Side-chain replacements in a nanobody designed against Q9YBD5

The target is the protein with UniProt accession Q9YBD5.

Target sequence: MEGEGLLVRKIRSGVVIDHIPPGRAFTMLKALGLLPPRGYRWRIAVVINAESSKLGRKDILKIEGYKPRQRDLEVLGIIAPGATFNVIEDYKVVEKVKLKLPEESQGVLRCPNPTCITRKEREKAVSKMVLVSQDPPAYRCVYCGTTVMGDEIHDLISP

Starting nanobody, numbered sequentially along the chain: EVQLVESGGGVVQPGGSLRLSCAASGFWFSEHAMSWVRQAPGKGPEWVSSIYSSGGRTLYADSVKGRFTISRDNSKNTLYLQMNSLRPEDTALYYCAKDFYSWEKFSRSSQGTLVTVSS

Structure prediction before any mutation:
């Protein structure tokens, strides 16, 4: 193990997300609603462009005291599939999950097509985007067929 | 606090050109898609164009395709709209909005910039 060095001290409880592809840590914070100033309720450590034996380079997030919901795991899987999500209690990892692209997203990814029925308030239709490719990641709107791929998917995440 | 400041509007003749700018602050500009919206006097807001956070893809209303070009400079936190071949029906208050969909709620946080196209 490359002694990643304790660039940031260990946390007693919360979440550590490791093996984040470099450049995506702030995208994850934005999607969780944790960018400053709103993120000030939690103690957050962000490591940018660290050495990684698995990826070459990576980002790391440590969020003390944070308990993510299922929706948040979906969001994180969209942004950094393959990253390692660790739940920490009493300084120990009590749960470890490999993040993955969800097969479908309902209400989380909004369709970017302004004429889509899901963009019309009066229709009350909830967005539904389905995974159509893993590499590159791509999602298609079930209502209008609009397809979005790659990092552009991250712009579709509803706060 | 999100702040968006538009500039570059003015009075032009049909067929003329203008370039609008939107200076952004108070949020992570490079992490957000951006949109241009316009509102003619006495009318509701009309979506004009959007651009993804990377600047890699753009979307246009049918009424402006081929005439308007949206762009962004993430190093300057600035969004642009190049408007060519302007027509009288392009006369409106133009403003920028964060994300693909925030303009839908009539939540305008800026004054906009007025474009008047008259012969």
């Amino acid at each position: 193990m490359e002694g990643e060095g304790l660039l940031v001290r260990k946390i007693r409880s919360g979440v550590v997300i490791d093996h984040i592809p470099p450049g995506r840590a702030f995208t994850m914070l934005k999607a969780l609603g944790l960018l400053p100033p709103r993120g000030y309720r939690w103690r957050i450590a962000v490591v940018i462009n660290a050495e990684s034996s698995k990826l070459g380079r990576k980002d790391i997030l440590k969020i003390e005291g944070y308990k993510p919901r299922q929706r948040d795991l979906e969001v994180l899987g969209i942004i950094a599939p393959g990253a390692t999500f660790n739940v920490i209690e009493d300084y120990k990892v009590v749960e470890k999950v490999k993040l993955k692209l969800p097969e479908e997203s309902q209400g989380v990814l909004r369709c970017p097509n302004p004429t889509c029925i899901t963009r019309k308030e009066r229709e009350k239709a909830v967005s539904k985007m389905v995974l159509v490719s893993q590499d590159p990641p791509a999602y298609r709107c079930v209502y209008c067929g609009t397809t979005v791929m790659g990092d552009e998917i991250h712009d579709l995440i509803s706060p | 606090e999100v702040q968006l400041v538009e500039s570059g509007g003015g009075v032009v003749q049909p067929g003329g050109s203008l370039r609008l700018s939107c200076a952004a602050s108070g949020f992570w500009f490079s992490e957000h898609a951006m949109s241009w919206v316009r509102q003619a006097p006495g009318k509701g807001p009309e979506w004009v164009s959007s651009i993804y956070s990377s600047g890699g893809r753009t979307l246009y209303a049918d009424s402006v395709k081929g005439r308007f070009t949206i762009s962004r400079d993430n190093s300057k936190n600035t969004l642009y709209l190049q408007m060519n071949s302007l027509r009288p029906e392009d006369t409106a208050l133009y403003y920028c909005a964060k994300d693909f969909y925030s303009w839908e709620k009539f939540s305008r946080s800026s004054q906009g910039t007025l474009v008047t196209v008259s012969s």

All structures and binding effects described here are computed, and none has been measured.

1. According to the prediction, the E31→T/S53→N mutant binds the target far worse than the starting design, which is the first baseline. Before replacement, binder E31 in CDR1 hydrogen-bonds to target T27 and K30, while binder S53 in CDR2 bonds to target D155 through both backbone and side chain. The mutant cannot be placed reliably on the target, so its contacts are unknown. Disruption of these polar contacts is a plausible cause, but neither replacement can be blamed individually.

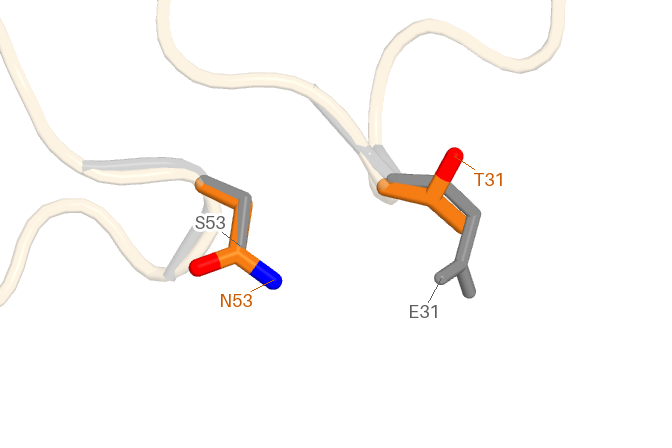
E31→T/S53→N with the old binder laid onto the new pose, old side chains in gray and new in orange; target residues, blue in other close-ups, are too distant to be drawn. The close-ups each come from a single predicted structure, whose polar contacts are dashed; the text follows the consensus of the predictions, so the two can differ.

2. The predicted effect of H32→Y/W103→H on binding is favorable. Binder Y32 rests against target K30, as the histidine did, while position 103 in CDR3 gives up a marginal contact with target R119. Nearby, binder W28 gains packing and a hydrogen bond with target P36, although losses elsewhere include the salt bridge from binder E104 to target R110. The larger ring at 32 may seat CDR1 better, but the two effects are not separated. This mutant becomes the baseline.

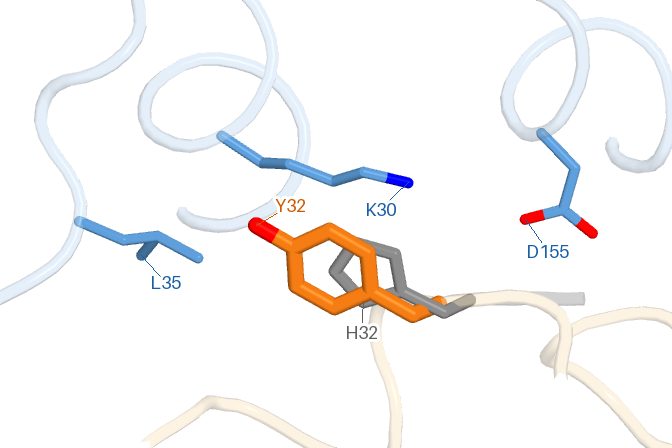
H32→Y with target K30, L35 and D155.

3. The modelled consequence of H103→Q is slightly weakened binding. Binder H103 has no persistent partner on the target, and the glutamine only grazes target E121. These contacts do not explain the small decline, and the baseline keeps H103.

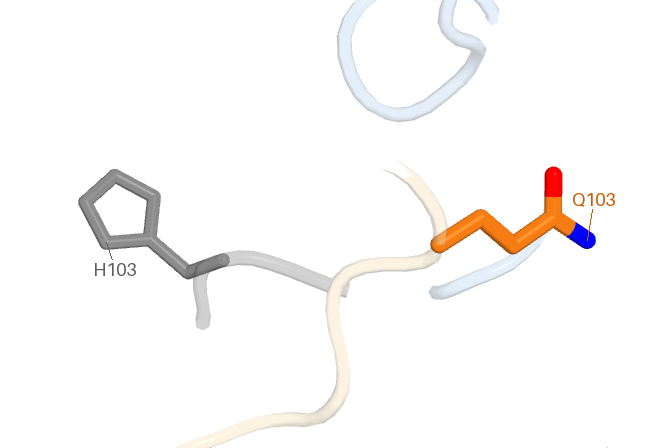
H103→Q, with the old binder laid onto the new pose and no target residue near enough to draw.

4. For A33→G/H103→W/K105→H, the computed result for complex formation is no appreciable difference. Binder position 33 stays at the edge of target D155 with or without its methyl group, and binder W103 and H105 only brush target R119 and E121, respectively. Binder F100 and Y101 gain hydrogen bonds, while binder W28 loses its bond to the target P36 backbone and binder D99 its salt bridge to target R110. These shifts may offset one another. The baseline is unchanged.

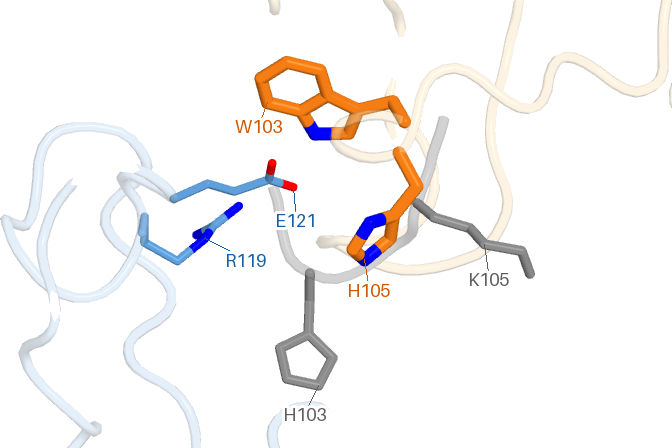
H103→W/K105→H with target R119 and E121, the old binder superimposed on the new pose.

5. The W28→H/H103→W/K105→H mutant is predicted to bind worse than the baseline. Binder W28 in CDR1 spreads its indole over target F26, L35 and P36, whereas the smaller, more polar histidine reaches only L35. The other two replacements make marginal contacts and also occur in the neutral mutant 4. Reduced coverage of this hydrophobic patch is therefore the likeliest cause, although W28→H is not tested alone. None of the replacements is kept.

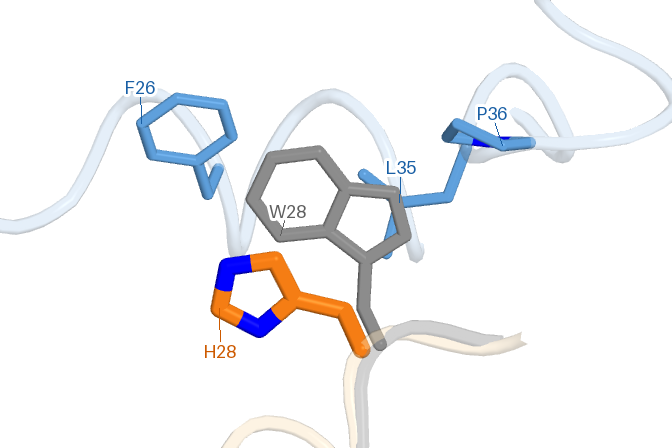
W28→H with target F26, L35 and P36.

6. The computed effect of H103→Y/K105→H on binding is detrimental. Unlike the histidine it replaces, binder Y103 lies against target E121, while position 105 remains without a steady partner. In CDR1, however, binder W28 loses its hydrogen bond to the target P36 backbone, and binder E31 loses its packing against target F26 and L35. The new CDR3 contact may come at the expense of the fit of CDR1. The baseline stands.

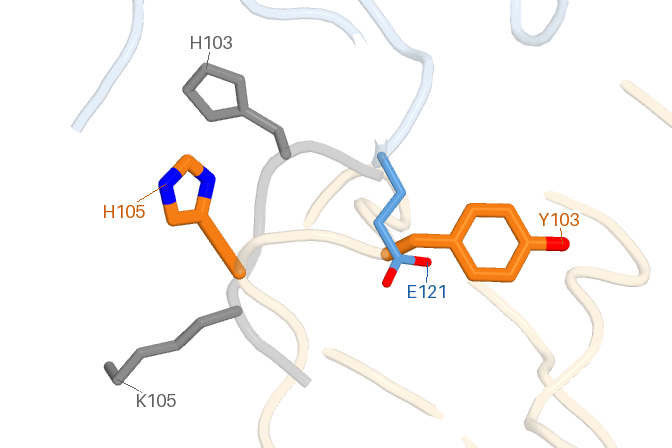
H103→Y/K105→H with target E121, the old binder laid onto the new pose.

7. The expected consequence of H103→W/F106→H/S107→D is slightly strengthened binding. The restored binder W103 makes a glancing contact with target R119, and CDR3 positions 106 and 107 have no lasting target contact before or after. Elsewhere, binder A33 regains target D155, and binder F100 packs against target P112 and bonds through its backbone to target R119, while binder D99 loses its salt bridge to target R110. Similar shifts accompany mutant 5, so they do not by themselves explain the gain. All three replacements enter the baseline.

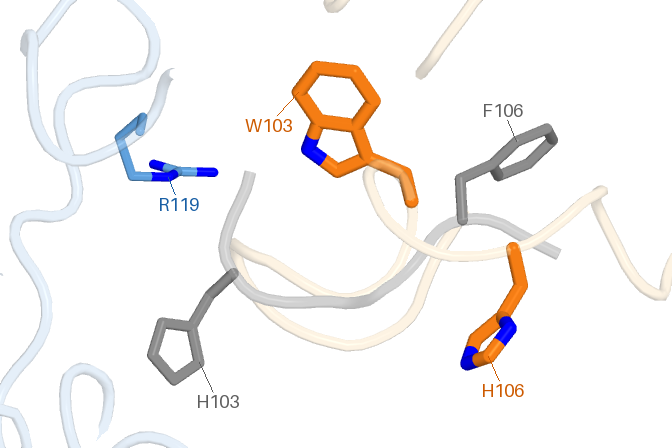
H103→W/F106→H with target R119, the old binder superimposed on the new pose.

8. For G26→E, the predicted result for complex formation is essentially no change. This binder position, at the start of CDR1, only skims target P37 as either glycine or glutamate. The added carboxylate apparently finds no partner at the rim of the interface, and it is not carried forward.

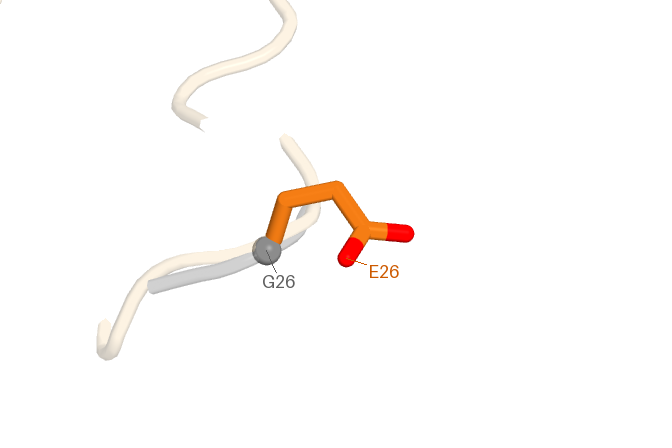
G26→E, with no target residue close enough to be drawn.

9. According to the prediction, the F27→S/H106→F/D107→S mutant binds worse than the baseline. None of these binder positions holds a steady target contact in either form, so the interface offers no direct explanation. An aromatic residue at 27 often supports the CDR1 fold, and its removal could unsettle neighboring W28. Undoing the replacements at 106 and 107 may also contribute. The baseline is retained.

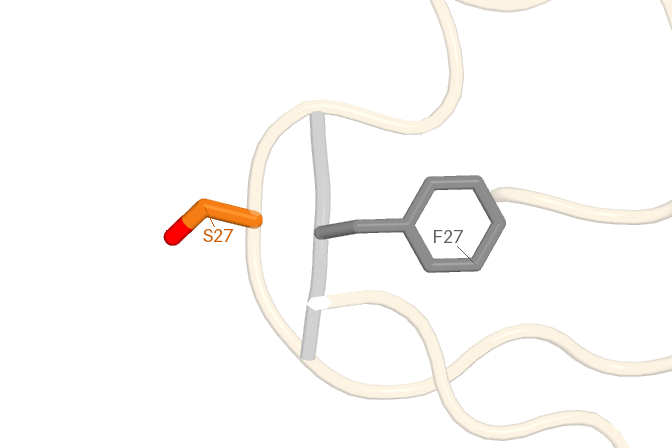
F27→S, with the old binder laid onto the new pose and no target residue within drawing range.

10. The modelled effect of L59→M/K105→R/R108→L on binding is favorable. Binder L59, just past CDR2, scarcely reaches target P112, whereas methionine packs against it. A longer, unbranched and flexible nonpolar side chain plausibly fits the proline ring in this target loop more closely. Binder positions 105 and 108 have no stable target contact before or after, which makes M59 the likeliest contributor, though this mutant does not isolate it. All three replacements pass into the baseline.

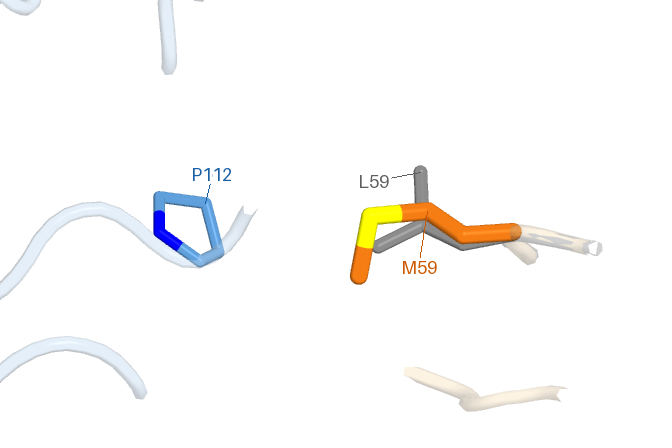
L59→M with target P112.

11. The predicted consequence of G55→S/R105→K/L108→R is preserved binding. Binder S55 in CDR2 touches and hydrogen-bonds to target E152, where glycine had no steady contact. The reversions at 105 and 108 leave both positions without a target partner. Their tolerance supports M59 as the source of the preceding gain, unless the serine masks a loss. The baseline stays as it is.

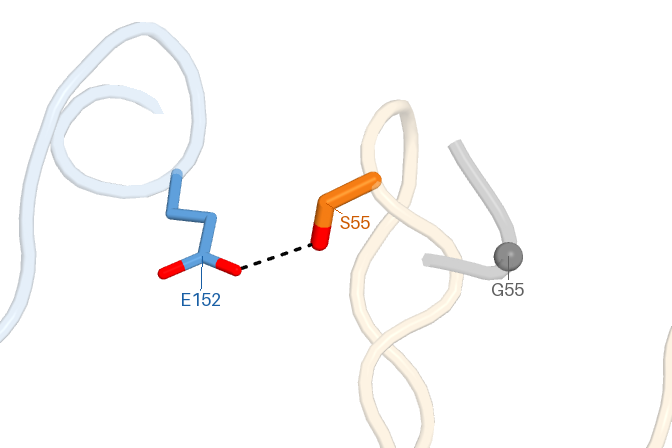
G55→S with target E152, the old binder laid onto the new pose.

12. For W28→R/Y101→K, the computed result for complex formation is a large loss. In the baseline, binder W28 covers target F26 and L35. Binder Y101 in CDR3 lies against target R110, R119 and L156 and hydrogen-bonds to the backbones of R110 and L156. No dependable binding arrangement emerges for the mutant. Arginine would bring charge to a hydrophobic patch, and lysine would put a positive charge beside target arginines, so either could be responsible. Both are discarded.

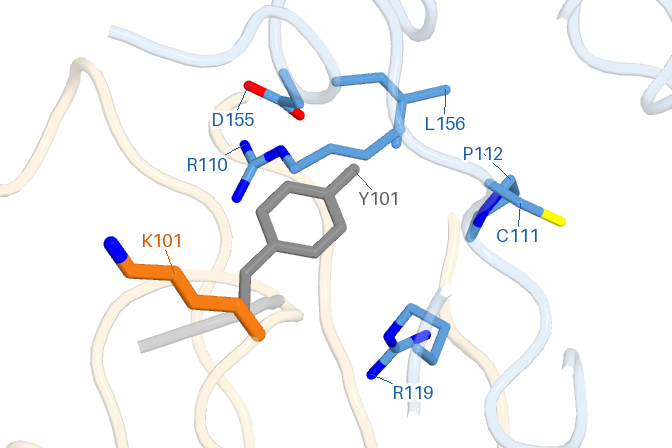
Y101→K with target R110, C111, P112, R119, D155 and L156.

13. The S53→R mutant is predicted to bind far worse than the baseline. Binder R53 keeps the backbone hydrogen bond to target D155, trades the serine hydroxyl's bond for a salt bridge, and reaches target H154. It also brings its positive charge close to target K30. Repulsion and the cost of fitting a long side chain where a small one sat probably outweigh the added contacts. A preference for small size would also fit mutant 1, which carries asparagine here. The baseline keeps S53.

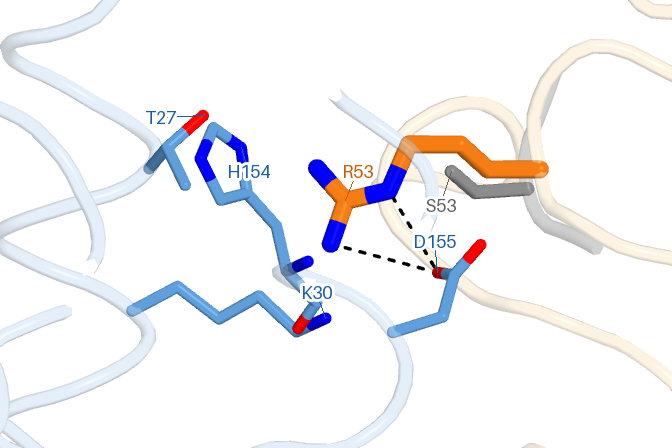
S53→R with target T27, K30, H154 and D155.

14. The expected effect of G55→S alone on binding is neutral. Binder S55 again adds packing and a hydrogen bond with target E152, but binder R57 stops packing against that glutamate, so one contact may simply substitute for another. Comparison with mutant 11 implies that the paired changes at 105 and 108 matter little, strengthening the case for M59. The baseline keeps G55.

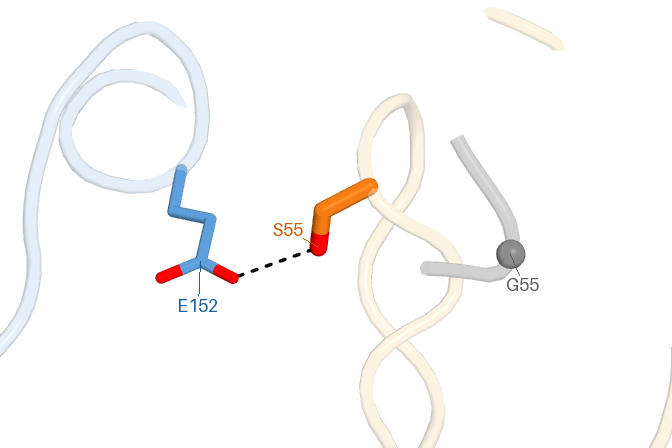
G55→S as a single replacement beside target E152, the old binder superimposed on the new pose.

The best design overall is mutant 10, which is predicted to bind far better than the starting nanobody and differs from it by H32→Y/L59→M/K105→R/F106→H/S107→D/R108→L.

Final sequence: EVQLVESGGGVVQPGGSLRLSCAASGFWFSEYAMSWVRQAPGKGPEWVSSIYSSGGRTMYADSVKGRFTISRDNSKNTLYLQMNSLRPEDTALYYCAKDFYSWERHDLSSQGTLVTVSS

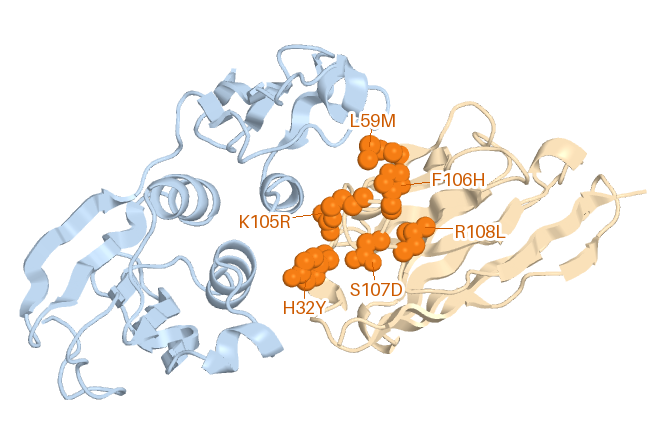
The whole final complex, with the target in pale blue, the binder in pale orange and side chains that differ from the start as orange spheres.

In CDR1, the predictions favor a large aromatic residue at binder position 28 to cover target F26 and L35, glutamate at 31 to hydrogen-bond with target T27 and K30, and tyrosine at 32 against target K30. In CDR2, they favor a small hydroxyl side chain at 53 for target D155. Binder Y52 lies against target E152 and D155 and binder R57 forms a salt bridge with target E152, although neither binder position is varied.

Along the target stretch from R110 to R119, the favored design combines nonpolar packing with complementary charge. Binder M59 and F100 meet target P112, binder W47 meets target P114, binder Y101 supplies a ring and hydrogen bonds around target R110 and L156, and binder E104 pairs with target R110 and R119. Of these binder positions, only 59 and 101 are varied.

The predictions argue against a bulky cation at binder position 53 and, from combined replacements, against losing the aromatic residues F27, W28 and Y101. Extra contacts from binder position 55 to target E152, or from 103 to target E121, bring no predicted benefit, so keeping the aromatic packing and the close polar fit at target D155 takes priority over adding contacts.